# Designing a minibinder against a cyclic nucleotide-binding domain protein from Nitrospirota

Target sequence: MRRIVVKQSYKDGQTILKEGSFGEGTYLILEGKVRIIKTIQGELVEIAHLEKGDYFGEMSFLDRQPRSASAVAEGNVVLGIIDKDFLEEEISKTSEEFRLLLYTLVERLRQTTSALVTLRAENHILKK

Starting minibinder: SVEEDVRKFNEKLQSLKEAHRDYLSAVKNYAENGEGYEEAVRAFRRLSLKIFEAALSGEFREIFRRLFGGGNKEAKEIFREFMKSPF

All structures and changes in binding described here come from computation, and none has been measured.

## Y30→W + F44→V

This variant is expected to hurt binding severely relative to the starting design, which remains the template, the best design so far. Binder Y30, in helix 1, lies against target L116, L119 and R120 and hydrogen-bonds to N123; tryptophan keeps only packing with L119 and N123. In helix 2, the small valine leaves target M59 and L109 for T113. Either loss of hydrophobic contact could be responsible.

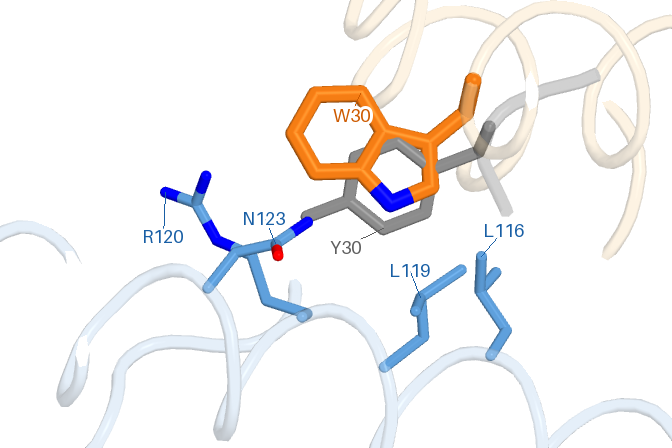
Close-up of Y30→W with target L116, L119, R120 and N123, showing the old side chain in gray, the new one in orange and target residues in blue. In every panel, a dashed line is a polar contact in that particular model; the text follows the consensus of the predictions, so the two can differ.

## A40→D + R61→L

Together these replacements are expected to hurt binding. Binder D40 gains a salt bridge to target R120, but places a charge beside hydrophobic L116. In helix 3, leucine keeps the arginine's contact with target F98 while giving up T94 and the salt bridge to E90. The new ion pair apparently does not cover these costs.

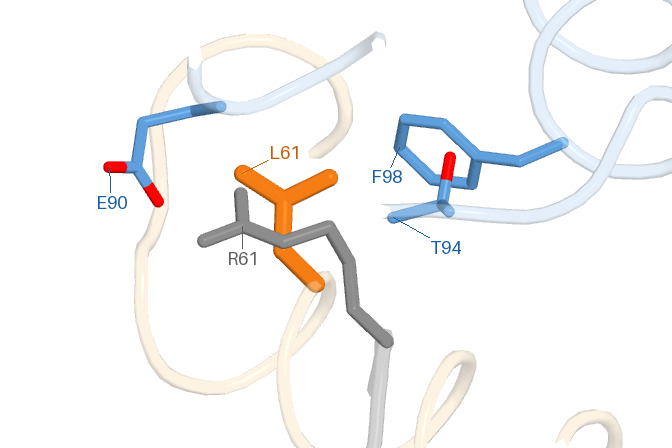
Close-up of R61→L with target E90, T94 and F98.

## Y30→G + L56→I

A large loss of affinity is expected here. Glycine strips away the ring and hydrogen bond of binder Y30, leaving only a glancing contact with target L119, and may also destabilize helix 1. Isoleucine meets target L87 just as leucine does, so position 30 is the likelier cause.

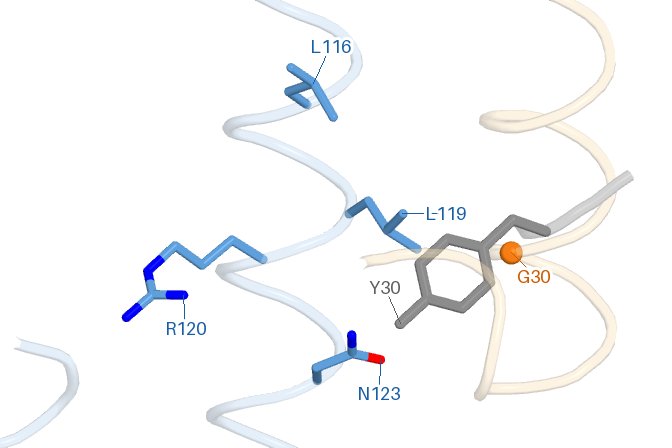
Close-up of Y30→G with target L116, L119, R120 and N123.

## Y23→L + Y37→I + R45→A

The triple replacement is expected to hurt. Binder Y23 spans target L109, T112, T113 and L116, whereas leucine reaches only T112. Isoleucine at 37 still packs but cannot hydrogen-bond to the backbone of target I47, and alanine at 45 forfeits the salt bridge to target D54. The three losses cannot be weighed separately.

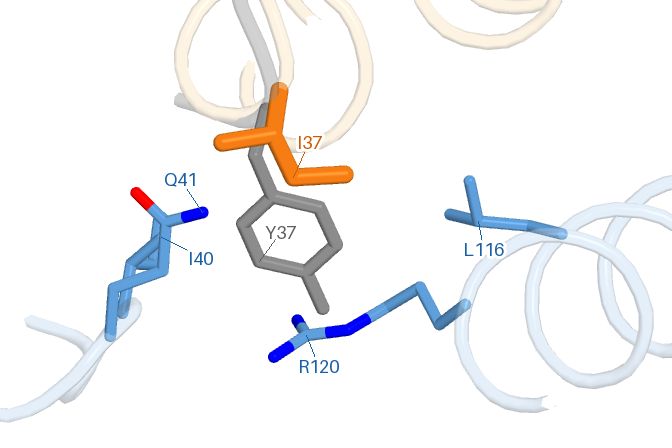
Close-up of Y37→I with target I40, Q41, L116 and R120, the old binder laid onto the new pose.

## Y37→F + F44→L

Binding is expected to suffer. Without its hydroxyl, binder residue 37 stays against target L116 and R120 but loses both packing and its hydrogen bond at I47, on a neighbouring strand. Leucine at 44 retains target L109 and exchanges M59 for T113. The hydroxyl may help tie the binder to that strand, although this pair does not isolate it.

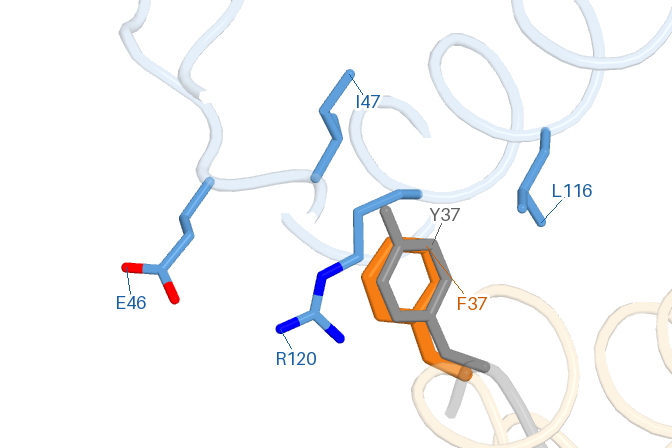
Close-up of Y37→F with target E46, I47, L116 and R120.

## V27→Y + M83→V

This pair is also expected to hurt. The bulky tyrosine at 27 leaves target L116 for A115 and L119. In helix 4, binder M83 reaches across target L100, L101 and T104, while the shorter valine covers only L100, though the backbone hydrogen bond to R108 survives. Both original side chains seem better matched to the target's helix.

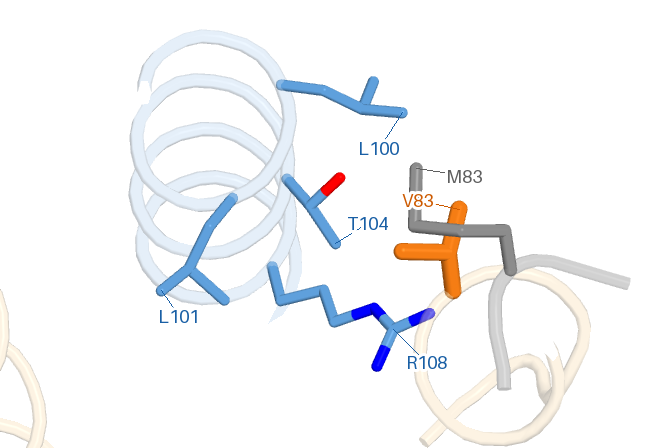
Close-up of M83→V with target L100, L101, T104 and R108.

## L49→R + F87→W

These replacements are expected to help, and the variant becomes the template. Binder residue 49 trades packing on target Y55 for a hydrogen bond to the backbone of G53, an exposed polar site that suits a long hydrogen-bond donor. At the binder's C-terminus, tryptophan offers target R108 a broader aromatic face than phenylalanine does. Either could supply the gain.

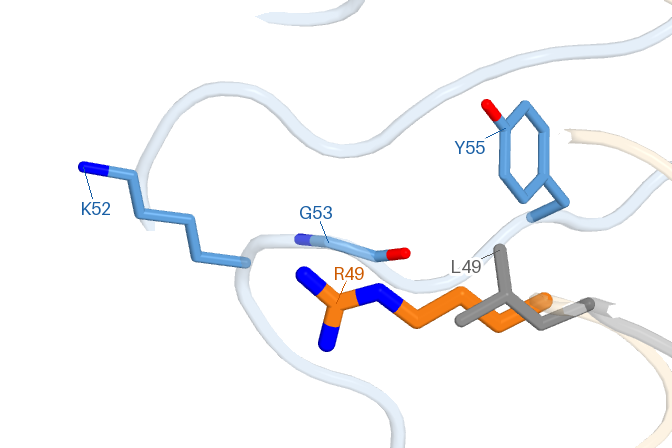
Close-up of L49→R with target K52, G53 and Y55.

## F44→R + R45→Q + S48→A

This combination is expected to help further and is carried forward as the template. Binder R44 leaves target L109 but adds a hydrogen bond to T113. Glutamine at 45 keeps target L50 while losing salt bridges to E51 and D54. Alanine at 48 only grazes the target, but favors a helix more than serine does. The new hydrogen bond and a steadier helix 2 may outweigh the lost ion pairs.

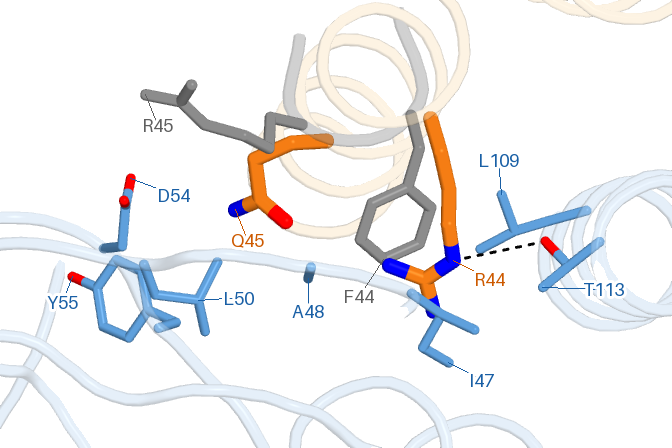
Close-up of R45→Q and F44→R with target I47, A48, L50, D54, Y55, L109 and T113.

## H20→Q + F52→M + R65→K

Little difference is expected, so the template stands. Binder Q20 hydrogen-bonds to target R108 in place of the histidine's bond to T112. Flexible methionine at 52 keeps target Y55 and exchanges E58 for T26 and M59. Neither residue at 65 holds a steady contact. The exchanges appear to balance.

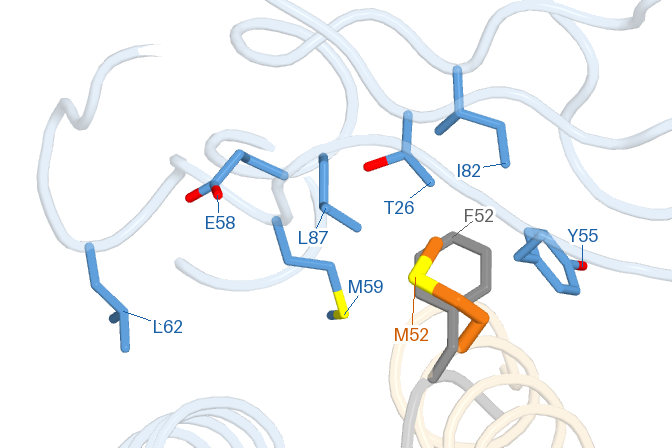
Close-up of F52→M with target T26, Y55, E58, M59, L62, I82 and L87.

## Y23→N + Y37→D + V41→A

The variant is expected to hurt binding. Asparagine at 23 reduces a broad contact to a hydrogen bond with target T112. Aspartate at 37 pairs with target R120 but abandons E46 and L116, and alanine at 41 falls short of target I47 and A48. Small polar groups seem poor substitutes for the tyrosine rings.

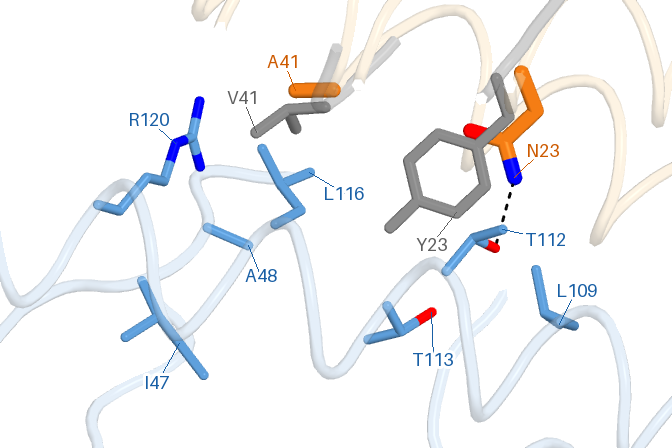
Close-up of Y23→N and V41→A with target I47, A48, L109, T112, T113, L116 and R120.

## Y23→E + F64→R

Here the expected harm is large. Binder E23 engages only target T112, leaving L109, T113 and L116. In helix 3, arginine at 64 keeps target F98 and hydrogen-bonds to T94 but loses E97. Both replacements put a charge where a ring meets hydrophobic surface, which probably costs more in desolvation than the hydrogen bonds return.

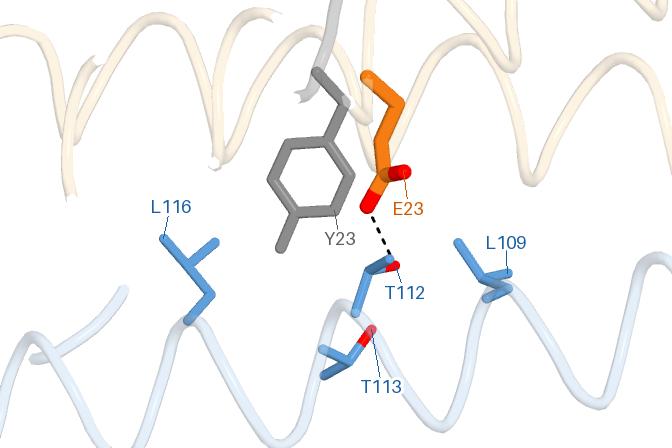
Close-up of Y23→E with target L109, T112, T113 and L116.

## A40→I + F52→W + M83→N

These three are expected to hurt severely. Isoleucine at 40 adds bulk against target L116 without gaining a partner. Tryptophan at 52 meets target T26, Y55 and M59, as the tolerated methionine does, but is larger and more rigid. Asparagine at 83 loses target L101 and the backbone bond to R108. Crowding and the lost methionine packing are both plausible causes.

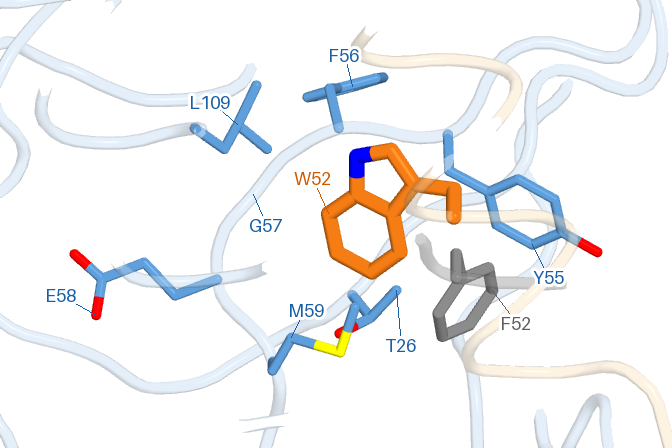
Close-up of F52→W with target T26, Y55, F56, G57, E58, M59 and L109.

## Q45→R + F64→Q

The pair is expected to hurt. Restoring binder R45 recovers the salt bridge to target D54, but glutamine at 64 keeps only target F98, and neighbouring binder F60 slips off target L101. Since both polar replacements at 64 accompany a setback, the phenylalanine probably matters.

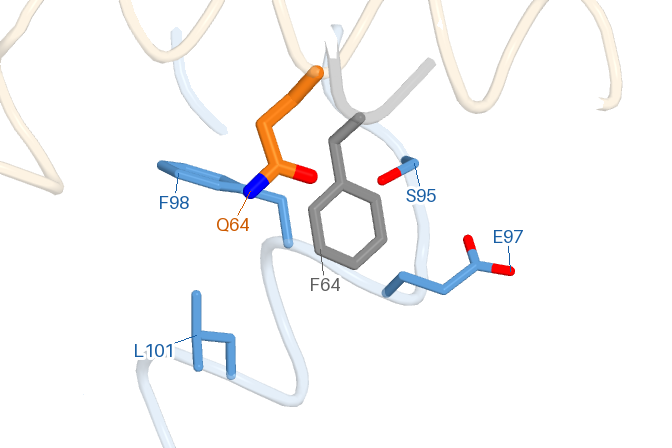
Close-up of F64→Q with target S95, E97, F98 and L101.

## Y23→F + R65→K

This variant is expected neither to help nor to hurt appreciably, and the template is retained. Binder F23 loses the hydrogen bonds to target T113 yet still covers L109, T112, T113 and L116, while lysine at 65 merely brushes target K93. The ring at 23 therefore seems more important than its hydroxyl.

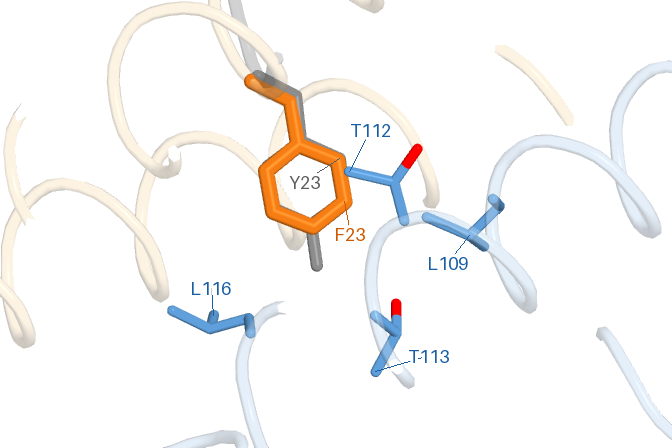
Close-up of Y23→F with target L109, T112, T113 and L116.

## A31→P + A48→G

Binding is expected to suffer badly. Proline at 31 loses target L119, and glycine at 48 gives up faint contacts with target E58 and M59. Such small losses hardly explain the outcome. Both residues disfavor helices, however, and binder H20 and Y23 also lose contacts, suggesting a wider disturbance.

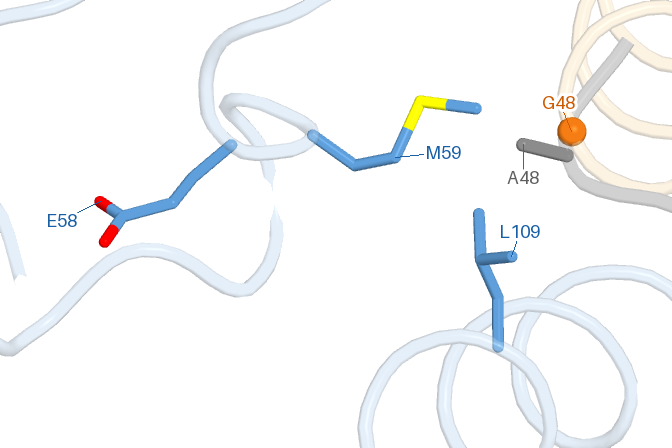
Close-up of A48→G with target E58, M59 and L109.

## Y30→N + A54→M + F79→I

Taken together, these are expected to hurt. Asparagine at 30 is too short to reproduce the tyrosine's packing or its hydrogen bond to target N123. Methionine at 54 gains packing on target F98, but isoleucine at 79 nearly loses target L101. The added contact apparently cannot offset the two missing rings.

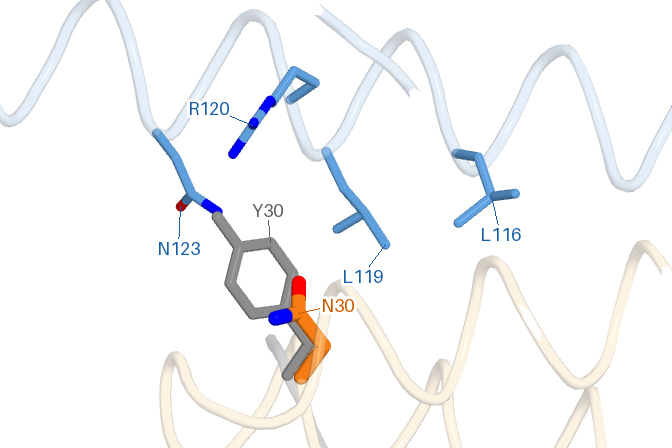
Close-up of Y30→N with target L116, L119, R120 and N123.

## V41→H + K84→Q

Weaker binding is expected. Binder V41 fits against target I47 and A48, whereas the larger, more polar histidine keeps only A48. Binder K84 makes only marginal contact with target R108, so position 41 is the more probable source of the harm.

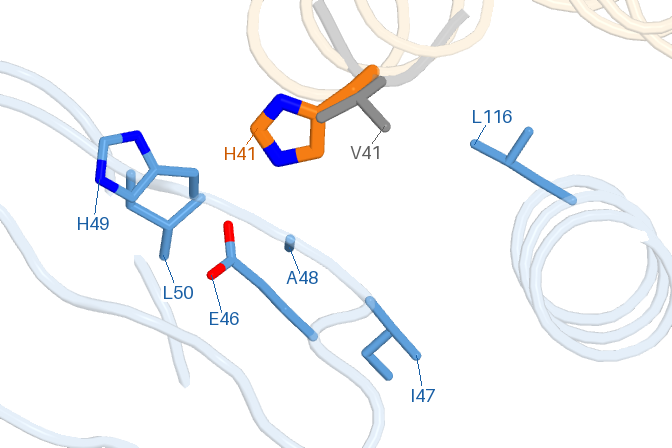
Close-up of V41→H with target E46, I47, A48, H49, L50 and L116.

## Y23→F + L56→E + W87→Y

No clear change is expected, and the template stays. Binder F23 again keeps most of the tyrosine's packing. Glutamate at 56 leaves target L87 and E90 for salt bridges with R2 and R3, while tyrosine at 87 disengages from target R108. The new ion pairs may compensate for the lost packing.

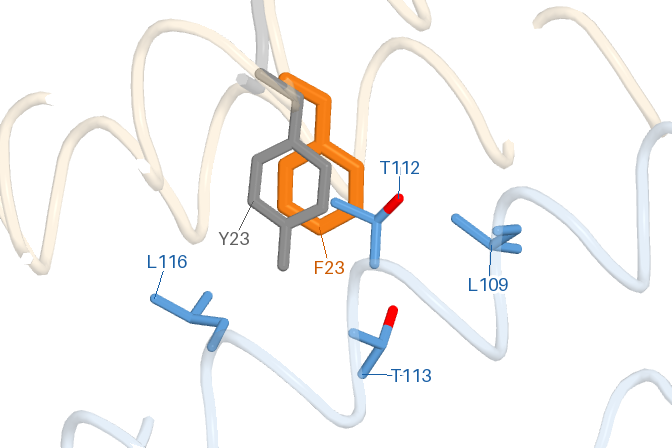
Close-up of Y23→F with target L109, T112, T113 and L116.

## The final design

The best design carries F44→R + R45→Q + S48→A + L49→R + F87→W. It is expected to bind far better than the starting design, and its modelled interface is confident.

Final sequence: SVEEDVRKFNEKLQSLKEAHRDYLSAVKNYAENGEGYEEAVRARQRLARKIFEAALSGEFREIFRRLFGGGNKEAKEIFREFMKSPW

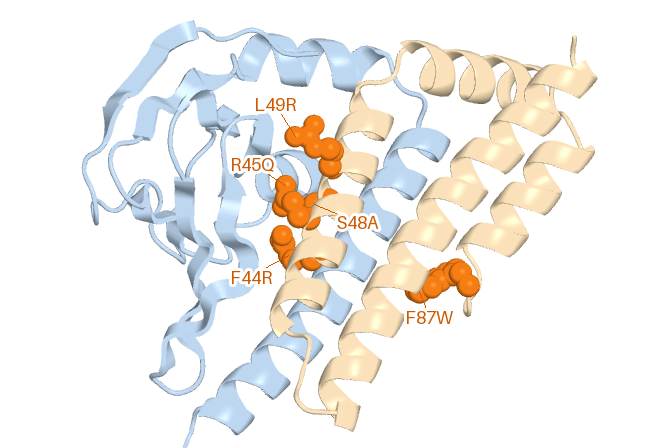
The whole final complex, with the target in pale blue, the binder in pale orange and side chains that differ from the start as orange spheres.

## What the target wants

The predictions favor hydrophobic coverage of the target's long helical face, from E97 to N123. On the binder, this means an aromatic ring at 23, tyrosines at 30 and 37, phenylalanine at 64 and methionine at 83, with compact valines at 27 and 41 and alanine at 40. Binder L13, L16, L47, I51, F60, F79 and F82 complete the packing.

Polar side chains are favored along helix 2, where binder R44 reaches target T113, Q45 lies against L50, and R49 meets G53 and D54. These accompany alanine at 48 and tryptophan at 87; because they arrive in groups, their individual contributions remain uncertain. Binder positions 20, 52, 56 and 65 appear to allow some variation.

The predictions disfavor replacing the interface rings with small or charged residues, even for a new salt bridge, as well as adding bulk at snug positions and placing glycine or proline in the contacting helices.